The target is the pyridoxamine 5'-phosphate oxidase N-terminal domain-containing protein from Actinomycetes.

Target sequence: MGIPLADRQELLSQPLIAALSVSREDGRGPLTVPIWYDYTPGGEAWFVTGKDSLKAKLIKAAGRCTLMVERLDPTVRYVSVEGPVRIADAAEGDMEAMARRYLPPEAVGPYLAEAANYPPEVTIRLTPENWLSADLGAL

Starting nanobody (VHH) binder, numbered sequentially along the chain: QLQLVESGGGLVQAGGSMRLSCAASRNIFVYDVGWHRQAPGKQRELVAKIVLGSTDYADSVKGRFTISRDNTKNTVYLQMNSLKVEDTAVYYCAARPLNYERVYWGQGTQVTVSS

Here is the predicted structure of the unmutated complex.
């Protein structure tokens, strides 16, 4: 359904800003926030967040989350992927790999220096199980 | 916590120039930094922003205002030229780290443009 798997994987592999969505236990609509992530076709999608953040707590409780990305050029296209997660303390180099994906080279060092002031972080790995996608054509 | 202190405001005649400074308590190279203003009875509006090497301006100030920064002094500037009475407002500096949700605000500096 939607666009071909290879095209979904290709879009998700781009350093886009994802919408992270995770269900709540309190009857409210899901938490939905922007996030940096990485993805290699055929593998897991992963991101880093604070160990004690609301994101991490809700994801741990739900055991699953959704990532959605979109682009507007050359055509309007979106991909949403949902599935189970595994959570581990952030490995040495996870923050650097993420920064290099999204930032120009000269900003990586300063970003990591600033991030050293953040509370402890976890790496969350999403296994893509369920996909939604569409290409809506040129704007 | 990041502290932001604006300075350089005051009274200036229409057509004049003024430079505002936003001094940060630590390096803000990887912050999204903006100047906002709030005129009496109006909503706060973004005037100019700078992120890494990119700048952007509200239409009402384009060509008259310039945002810049000096990373060695942890300071962001707003150069305001050809000032109009309509530019009268409290000007606020705001900064947000890239890929992070916390926004830090300064206390504001008054700019008054008289005819």
């Amino acid at each position: 359904m939607g666009i071909p798997l290879a095209d979904r994987q290709e879009l998700l592999s781009q350093p886009l800003i994802a919408a992270l969505s995770v269900s709540r236990e309190d009857g409210r609509g899901p938490l939905t926030v922007p996030i940096w992530y990485d993805y290699t076709p055929g593998g897991e999608a992963w991101f880093v967040t604070g160990k004690d953040s609301l994101k991490a707590k809700l994801i741990k409780a739900a055991g699953r989350c959704t990532l959605m990305v979109e682009r507007l050029d050359p055509t309007v296209r979106y991909v949403s992927v949902e599935g189970p997660v595994r959570i581990a303390d952030a490995a040495e180099g996870d923050m650097e790999a993420m920064a290099r994906r999204y930032l120009p080279p000269e900003a990586v060092g300063p970003y990591l220096a600033e991030a050293a002031n953040y509370p402890p972080e976890v790496t969350i790995r999403l296994t893509p199980e369920n996909w939604l996608s569409a290409d809506l054509g040129a704007l | 916590q990041l502290q932001l202190v604006e300075s350089g405001g005051g009274l200036v005649q229409a057509g004049g120039s003024m430079r505002l400074s936003c001094a940060a308590s630590r390096n803000i190279f990887v912050y999204d930094v903006g100047w906002h203003r709030q005129a009496p009875g109006k909503q706060r509006e973004l005037v100019a922003k700078i992120v890494l090497g990119s700048t952007d301006y509200a239409d009402s100030v384009k060509g008259r205002f310039t945002i810049s920064r000096d990373n060695t002094k942890n300071t962001v500037y707003l150069q305001m030229n050809s000032l109009k009475v309509e530019d009268t407002a409290v000007y606020y500096c705001a900064a947000r780290p890239l890929n992070y949700e916390r926004v830090y605000w300064g206390q504001g500096t008054q700019v008054t443009v008289s005819s």

All structures and outcomes here are computed predictions, not experimental measurements.

## Variant 1

Is the binder with R26H+F29M+N99Y predicted to be weaker or stronger? Much weaker than the starting design, which remains the baseline.

In the baseline's CDR1, R26 forms a salt bridge with target E114, and F29 rests against target helix residues E106, A107 and P110. In CDR3, N99 lies against target W36. The variant has no reliable bound pose. Histidine, shorter and mostly uncharged, may forfeit the salt bridge, but the three mutations cannot be judged separately.

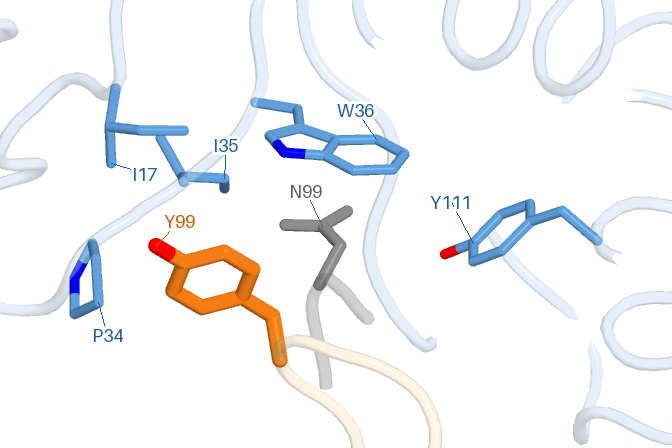
N99Y near target I35, W36 and Y111, with the old side chain gray, the new one orange and target residues blue. The close-ups each come from a single predicted structure, whose polar contacts are dashed; the discussion ignores those that don't recur across predictions.

## Variant 2

Is F29H+Y31R+N99I expected to be deleterious to binding? Yes, severely, and the baseline stands.

Besides altering binder F29 and N99, this removes CDR1's Y31, which both hydrogen-bonds to target E114 and leans against it. Arginine could in principle pair with that glutamate, but no dependable complex emerges. Losing two large aromatic side chains along the target helix is a plausible cause, though neither is tested alone here.

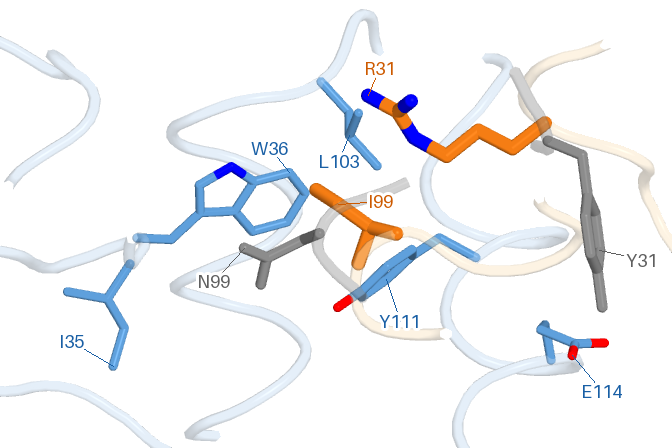
N99I and Y31R overlaid on the baseline pose, near target W36, Y111 and E114.

## Variant 3

After V30N+P97M+Y100S, is the binder predicted to attach better than before? No, far less well.

Binder V30 in CDR1 sits against target A107, P110 and Y111. In CDR3, P97 only grazes target Y118, while Y100 rests on it. Asparagine brings a polar amide to a largely nonpolar patch, and serine removes a ring. Either might explain why the variant cannot be placed with confidence, and the methionine's share is unknown.

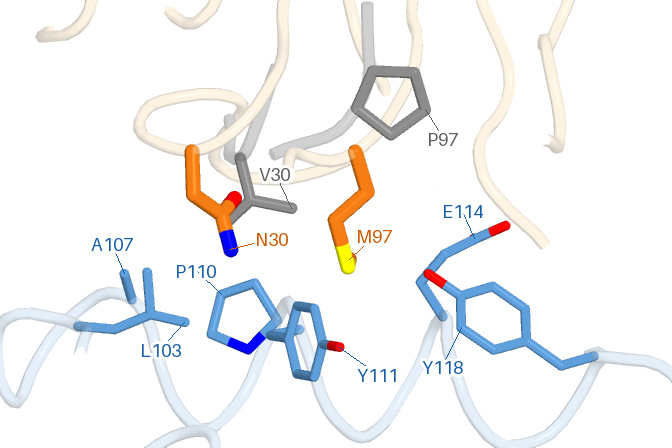
V30N and P97M with target A107, P110, Y111 and Y118.

## Variant 4

Is modelled binding enhanced by V30W? No, it is greatly diminished.

Tryptophan keeps binder position 30 hydrophobic, yet no convincing pose remains. The space that valine fills against target A107, P110 and Y111 is probably too small for a double ring.

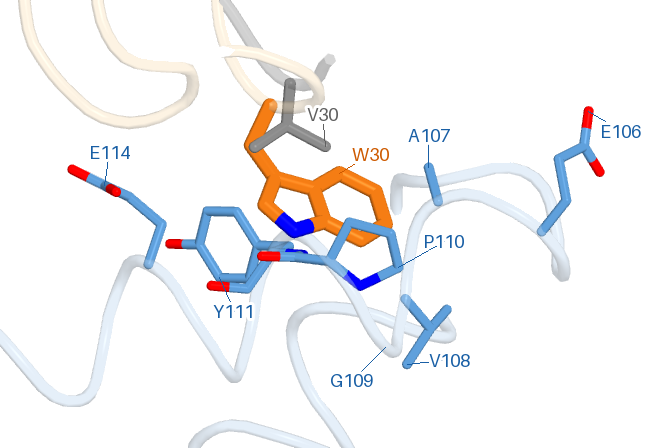
V30W overlaid on the baseline pose, beside target A107, P110 and Y111.

## Variant 5

Is V30I likely to gain or lose affinity? It is predicted to lose a great deal.

Isoleucine keeps valine's branching and adds just one carbon, but even this leaves the binder without a reliable pose. Together with the tryptophan result, that suggests a close fit against target P110 and Y111, where being nonpolar is not enough and size matters too.

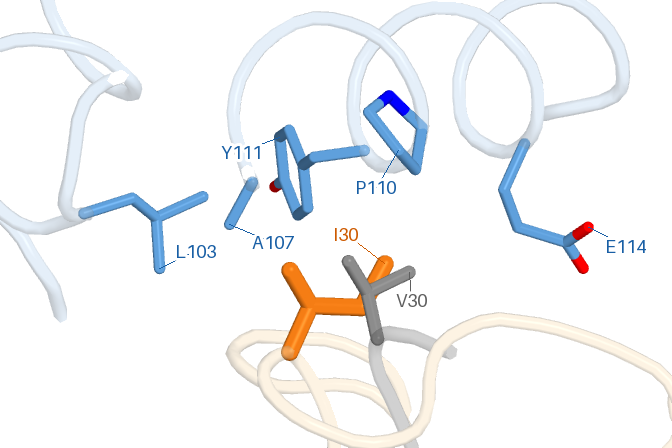
V30I beside target L103, A107, P110 and Y111.

## Variant 6

Weaker or stronger in prediction: the binder with F29L+G53D+P97R? Far weaker, so the starting design is still the baseline.

Leucine removes the binder ring lying on target E106, A107 and P110. The other mutations add charges at G53 in CDR2, which has no steady target contact, and at P97, which brushes target Y118. With no trustworthy complex to inspect, the loss cannot be assigned to any one of them.

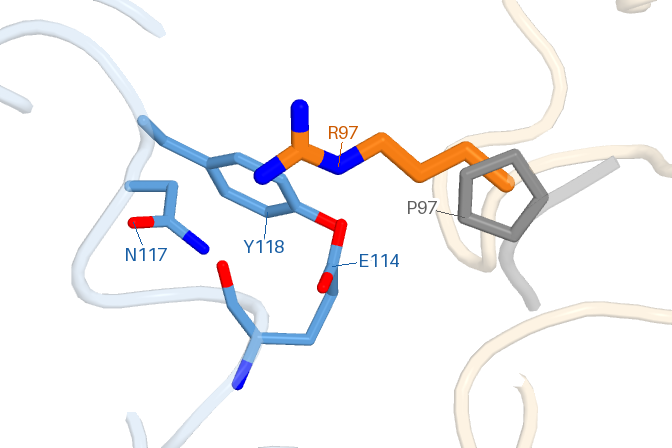
P97R overlaid on the baseline pose, near target E114, N117 and Y118.

## Variant 7

Is P97F predicted to be deleterious to binding? No, it is highly advantageous, and this variant becomes the baseline.

Where proline hardly reaches target Y118, phenylalanine nestles against Y111, E114, A115 and Y118. Its ring probably fills an underused space between the two target tyrosines. Nearby contacts shift as well: binder R26 now lies against target E114 and N117, binder V30 trades target A107 for E114, and binder L52 leaves target P104.

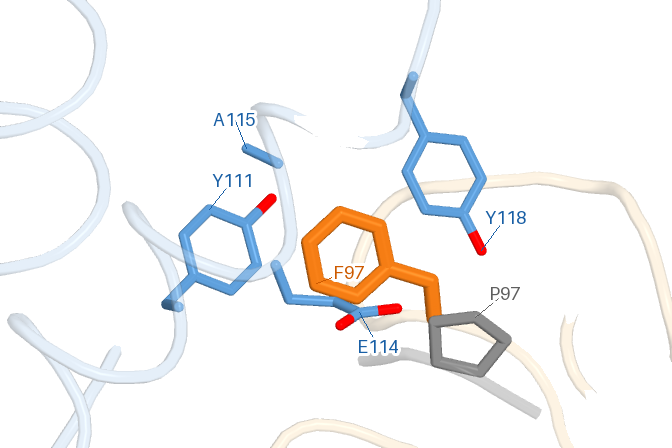
P97F among target Y111, E114, A115 and Y118.

## Variant 8

After V30H+F97V+E101Y, is the binder expected to attach better? No, much less well.

No credible pose is found, and each mutation has a plausible cost. Histidine enlarges the apparently confined binder position 30. Valine removes the ring between target Y111 and Y118, and tyrosine removes the charge with which CDR3's E101 forms a salt bridge to target K55.

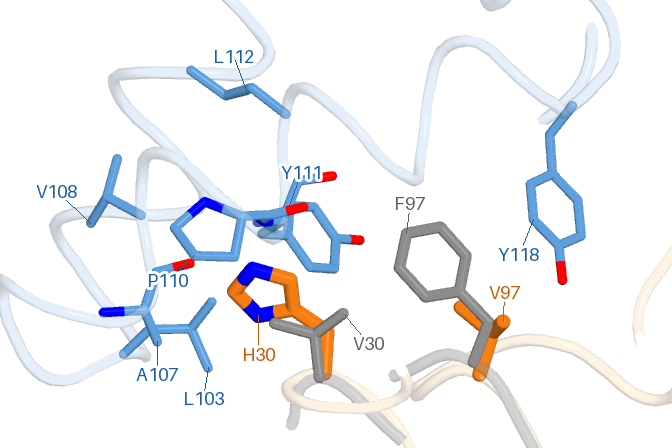
F97V and V30H overlaid on the baseline pose, near target P110, Y111 and Y118.

## Variant 9

Is predicted binding enhanced by R26W+F29L+Y100H? No, it is sharply diminished.

Tryptophan cannot reproduce binder R26's salt bridge to target E114, and leucine offers the target helix less surface than F29. Binder Y100 rests on target Y118 and hydrogen-bonds to target E121, a span that histidine may be too short to cover. These remain inferences, since the variant's placement is uncertain.

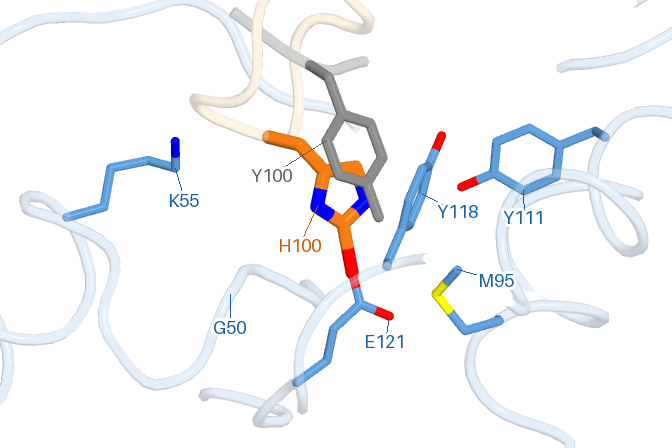
Y100H near target K55, M95, Y118 and E121.

## Variant 10

Is N99Y likely to gain or lose affinity? It is predicted to lose affinity.

Binder N99 lies against target W36 and hydrogen-bonds to its backbone. Tyrosine keeps the packing but loses the bond. Also gone are binder E101's salt bridge to target K55, and the contacts of binder L98 and F29 with target W36 and E106, respectively. The bulky ring may nudge its neighbours out of position.

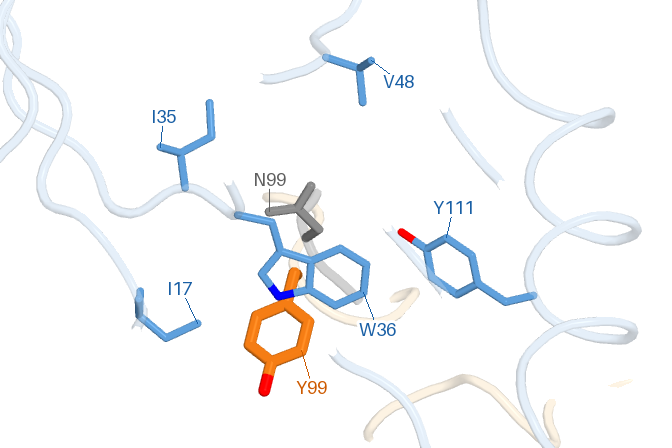
N99Y near target I17, I35, W36 and V48.

## Variant 11

Is the binder with R26N+Y31E+L98W computed to be weaker or stronger? Much weaker.

Binder R26 and Y31 both engage target E114, and Y31 also hydrogen-bonds to target Y118. The mutations remove a positive charge and add a negative one beside that glutamate, which should be unfavorable. Tryptophan may also crowd the place where CDR3's L98 meets target W36 and Y111. No reliable pose is available to distinguish these possibilities.

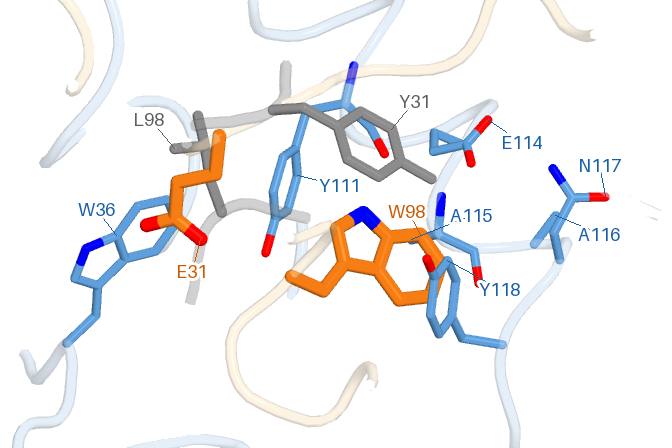
L98W and Y31E overlaid on the baseline pose, near target W36, Y111, E114 and Y118.

## Variant 12

Is D32A+G53T+R102Q expected to be deleterious to binding? No, it is advantageous, and all three mutations join P97F in the baseline.

These binder positions, one in each CDR, make no steady target contact before or after. Elsewhere, binder L52 regains target P104, while binder L98 leaves target W36 and binder N99 loses its hydrogen bond there. The contacts do not explain the gain, which might come indirectly from loop shape or charge.

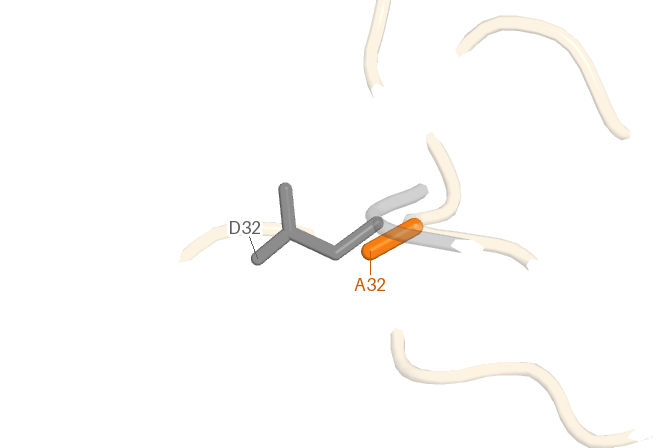
D32A, with no target residue close enough to be drawn.

## Variant 13

After Y31V, is the binder predicted to attach better than before? No, far less well.

Binder Y31 presses against target E114 and hydrogen-bonds to both E114 and Y118. Valine has neither the reach nor the hydroxyl, and the variant finds no dependable pose. As a single mutation, this shows that the tyrosine matters to the prediction, without separating the ring's role from the hydroxyl's.

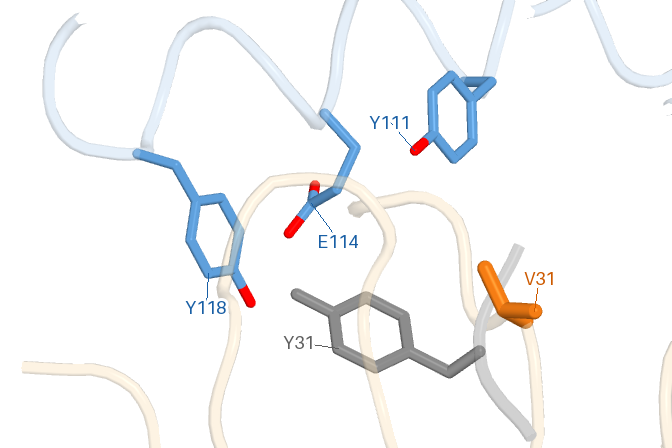
Y31V overlaid on the baseline pose, beside target Y111, E114 and Y118.

## Variant 14

Is modelled binding enhanced by T53D+F97M+Q102R? No, it is essentially unaltered, and the baseline is kept.

Binder M97 touches target Y111, E114, A115 and Y118, as phenylalanine does, so a long nonpolar side chain seems able to stand in for the ring. Binder D53 comes near the like-charged target E106, and binder R102 makes no steady contact. Binder L98 stops packing against target Y111, and binder Y104 loses its hydrogen bond to target Y118. These effects may be small or offset by others.

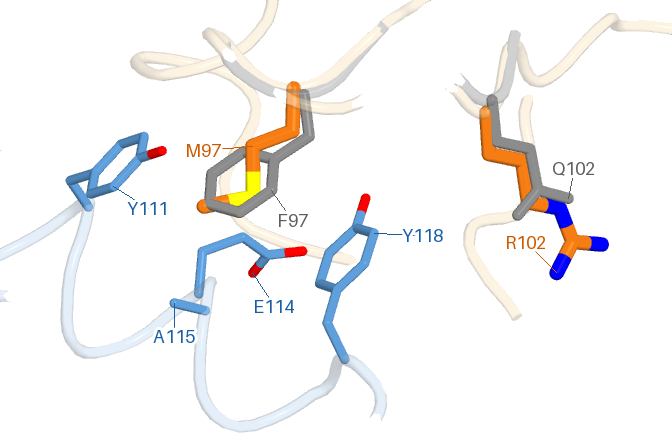
F97M and Q102R, with target Y111, E114, A115 and Y118.

## Variant 15

Is L98D likely to gain or lose affinity? A large loss is predicted.

Binder L98 lies against target Y111 and hydrogen-bonds to it through the binder backbone. Aspartate still makes a hydrogen bond to Y111 but gives up the packing. Binder R26 and N99 also part from target N117 and W36, respectively, and the salt bridge to target K55 breaks. A carboxylate is probably costly to shield from water on this aromatic surface.

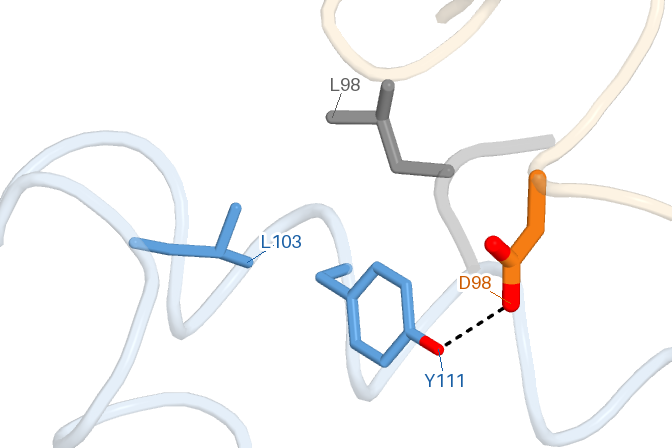
L98D beside target L103 and Y111.

## Variant 16

Weaker or stronger in prediction: the binder with R26K+N99Q+Y104N? Far weaker.

Binder K26 keeps the salt bridge to target E114 but not arginine's packing against E114 and N117. Binder Q99 still touches target W36, whereas N104 in CDR3 drops the hydrogen bond to target Y118. Binder Y31 loses its bond to Y118 too, and binder V30 leaves target E114, although binder L52 gains target L103. Retaining the charge pair apparently cannot make up for these combined losses.

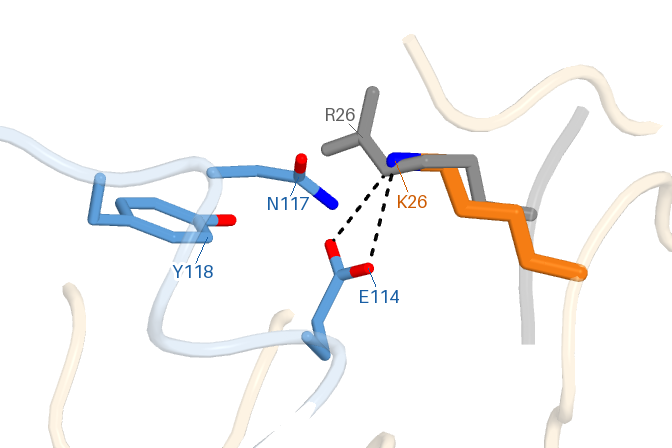
R26K beside target E114, N117 and Y118.

## Variant 17

Is F97V predicted to be deleterious to binding? Yes, strongly.

On its own, this mutation is enough to leave the binder with no convincing pose. Valine is nonpolar but short, and probably cannot span target Y111, E114, A115 and Y118 as phenylalanine and methionine do. The starting proline's poorer showing fits the same need for reach.

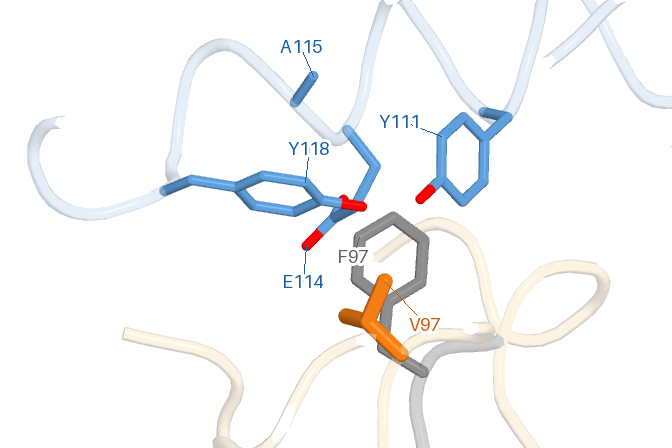
F97V among target Y111, E114, A115 and Y118.

## Variant 18

After N27V+Y100D+E101W, is the binder expected to attach better? No, much less well.

Binder position 27 in CDR1 only skims the target with either side chain. Binder D100 scarcely reaches target Y118 and loses the bond to E121. Binder W101 exchanges the salt bridge with target K55 for packing against I17 and P34 and a hydrogen bond to P34's backbone. The loop also rearranges: binder L98 moves from target Y111 to W36, binder N99 picks up Y111, and binder Y104 loses its bond to Y118. The new contacts seem not to repay the old ones.

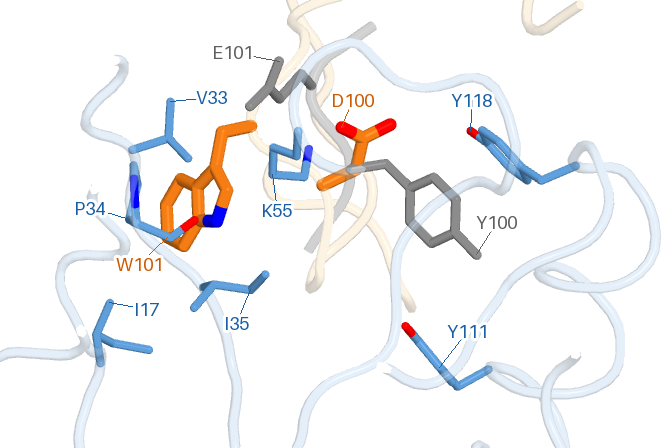
E101W and Y100D near target I17, P34, K55 and Y118.

## What the target wants

The best design is variant 12, which carries D32A+G53T+P97F+R102Q. It has a confidently modelled interface and is predicted to bind far better than the start.

Final sequence: QLQLVESGGGLVQAGGSMRLSCAASRNIFVYAVGWHRQAPGKQRELVAKIVLTSTDYADSVKGRFTISRDNTKNTVYLQMNSLKVEDTAVYYCAARFLNYEQVYWGQGTQVTVSS

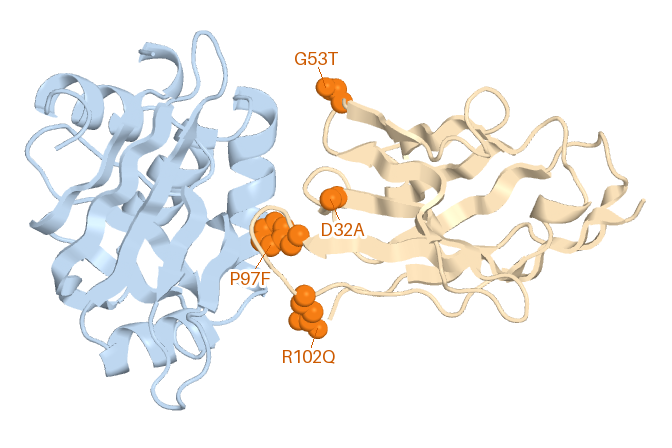
The whole final complex, with the target pale blue, the binder pale orange and the side chains changed by D32A+G53T+P97F+R102Q as orange spheres.

The predictions favor a binder that covers the target from P110 to Y118. The clearest gain comes from a long hydrophobic side chain at binder position 97: phenylalanine, with methionine a possible alternative. Single mutations also support a compact valine at 30, a hydrogen-bonding tyrosine at 31, leucine at 98 against target Y111, and asparagine over tyrosine at 99 beside target W36.

Contacts and combined mutations argue, less directly, for keeping binder R26 and E101 paired with target E114 and K55, binder F29 on the target helix, and binder Y100 and Y104 at target Y118. Binder A32, T53 and Q102 are favored only as a group.

The predictions disfavor extra bulk at binder position 30, short side chains at 31 or 97, and a negative charge at 98.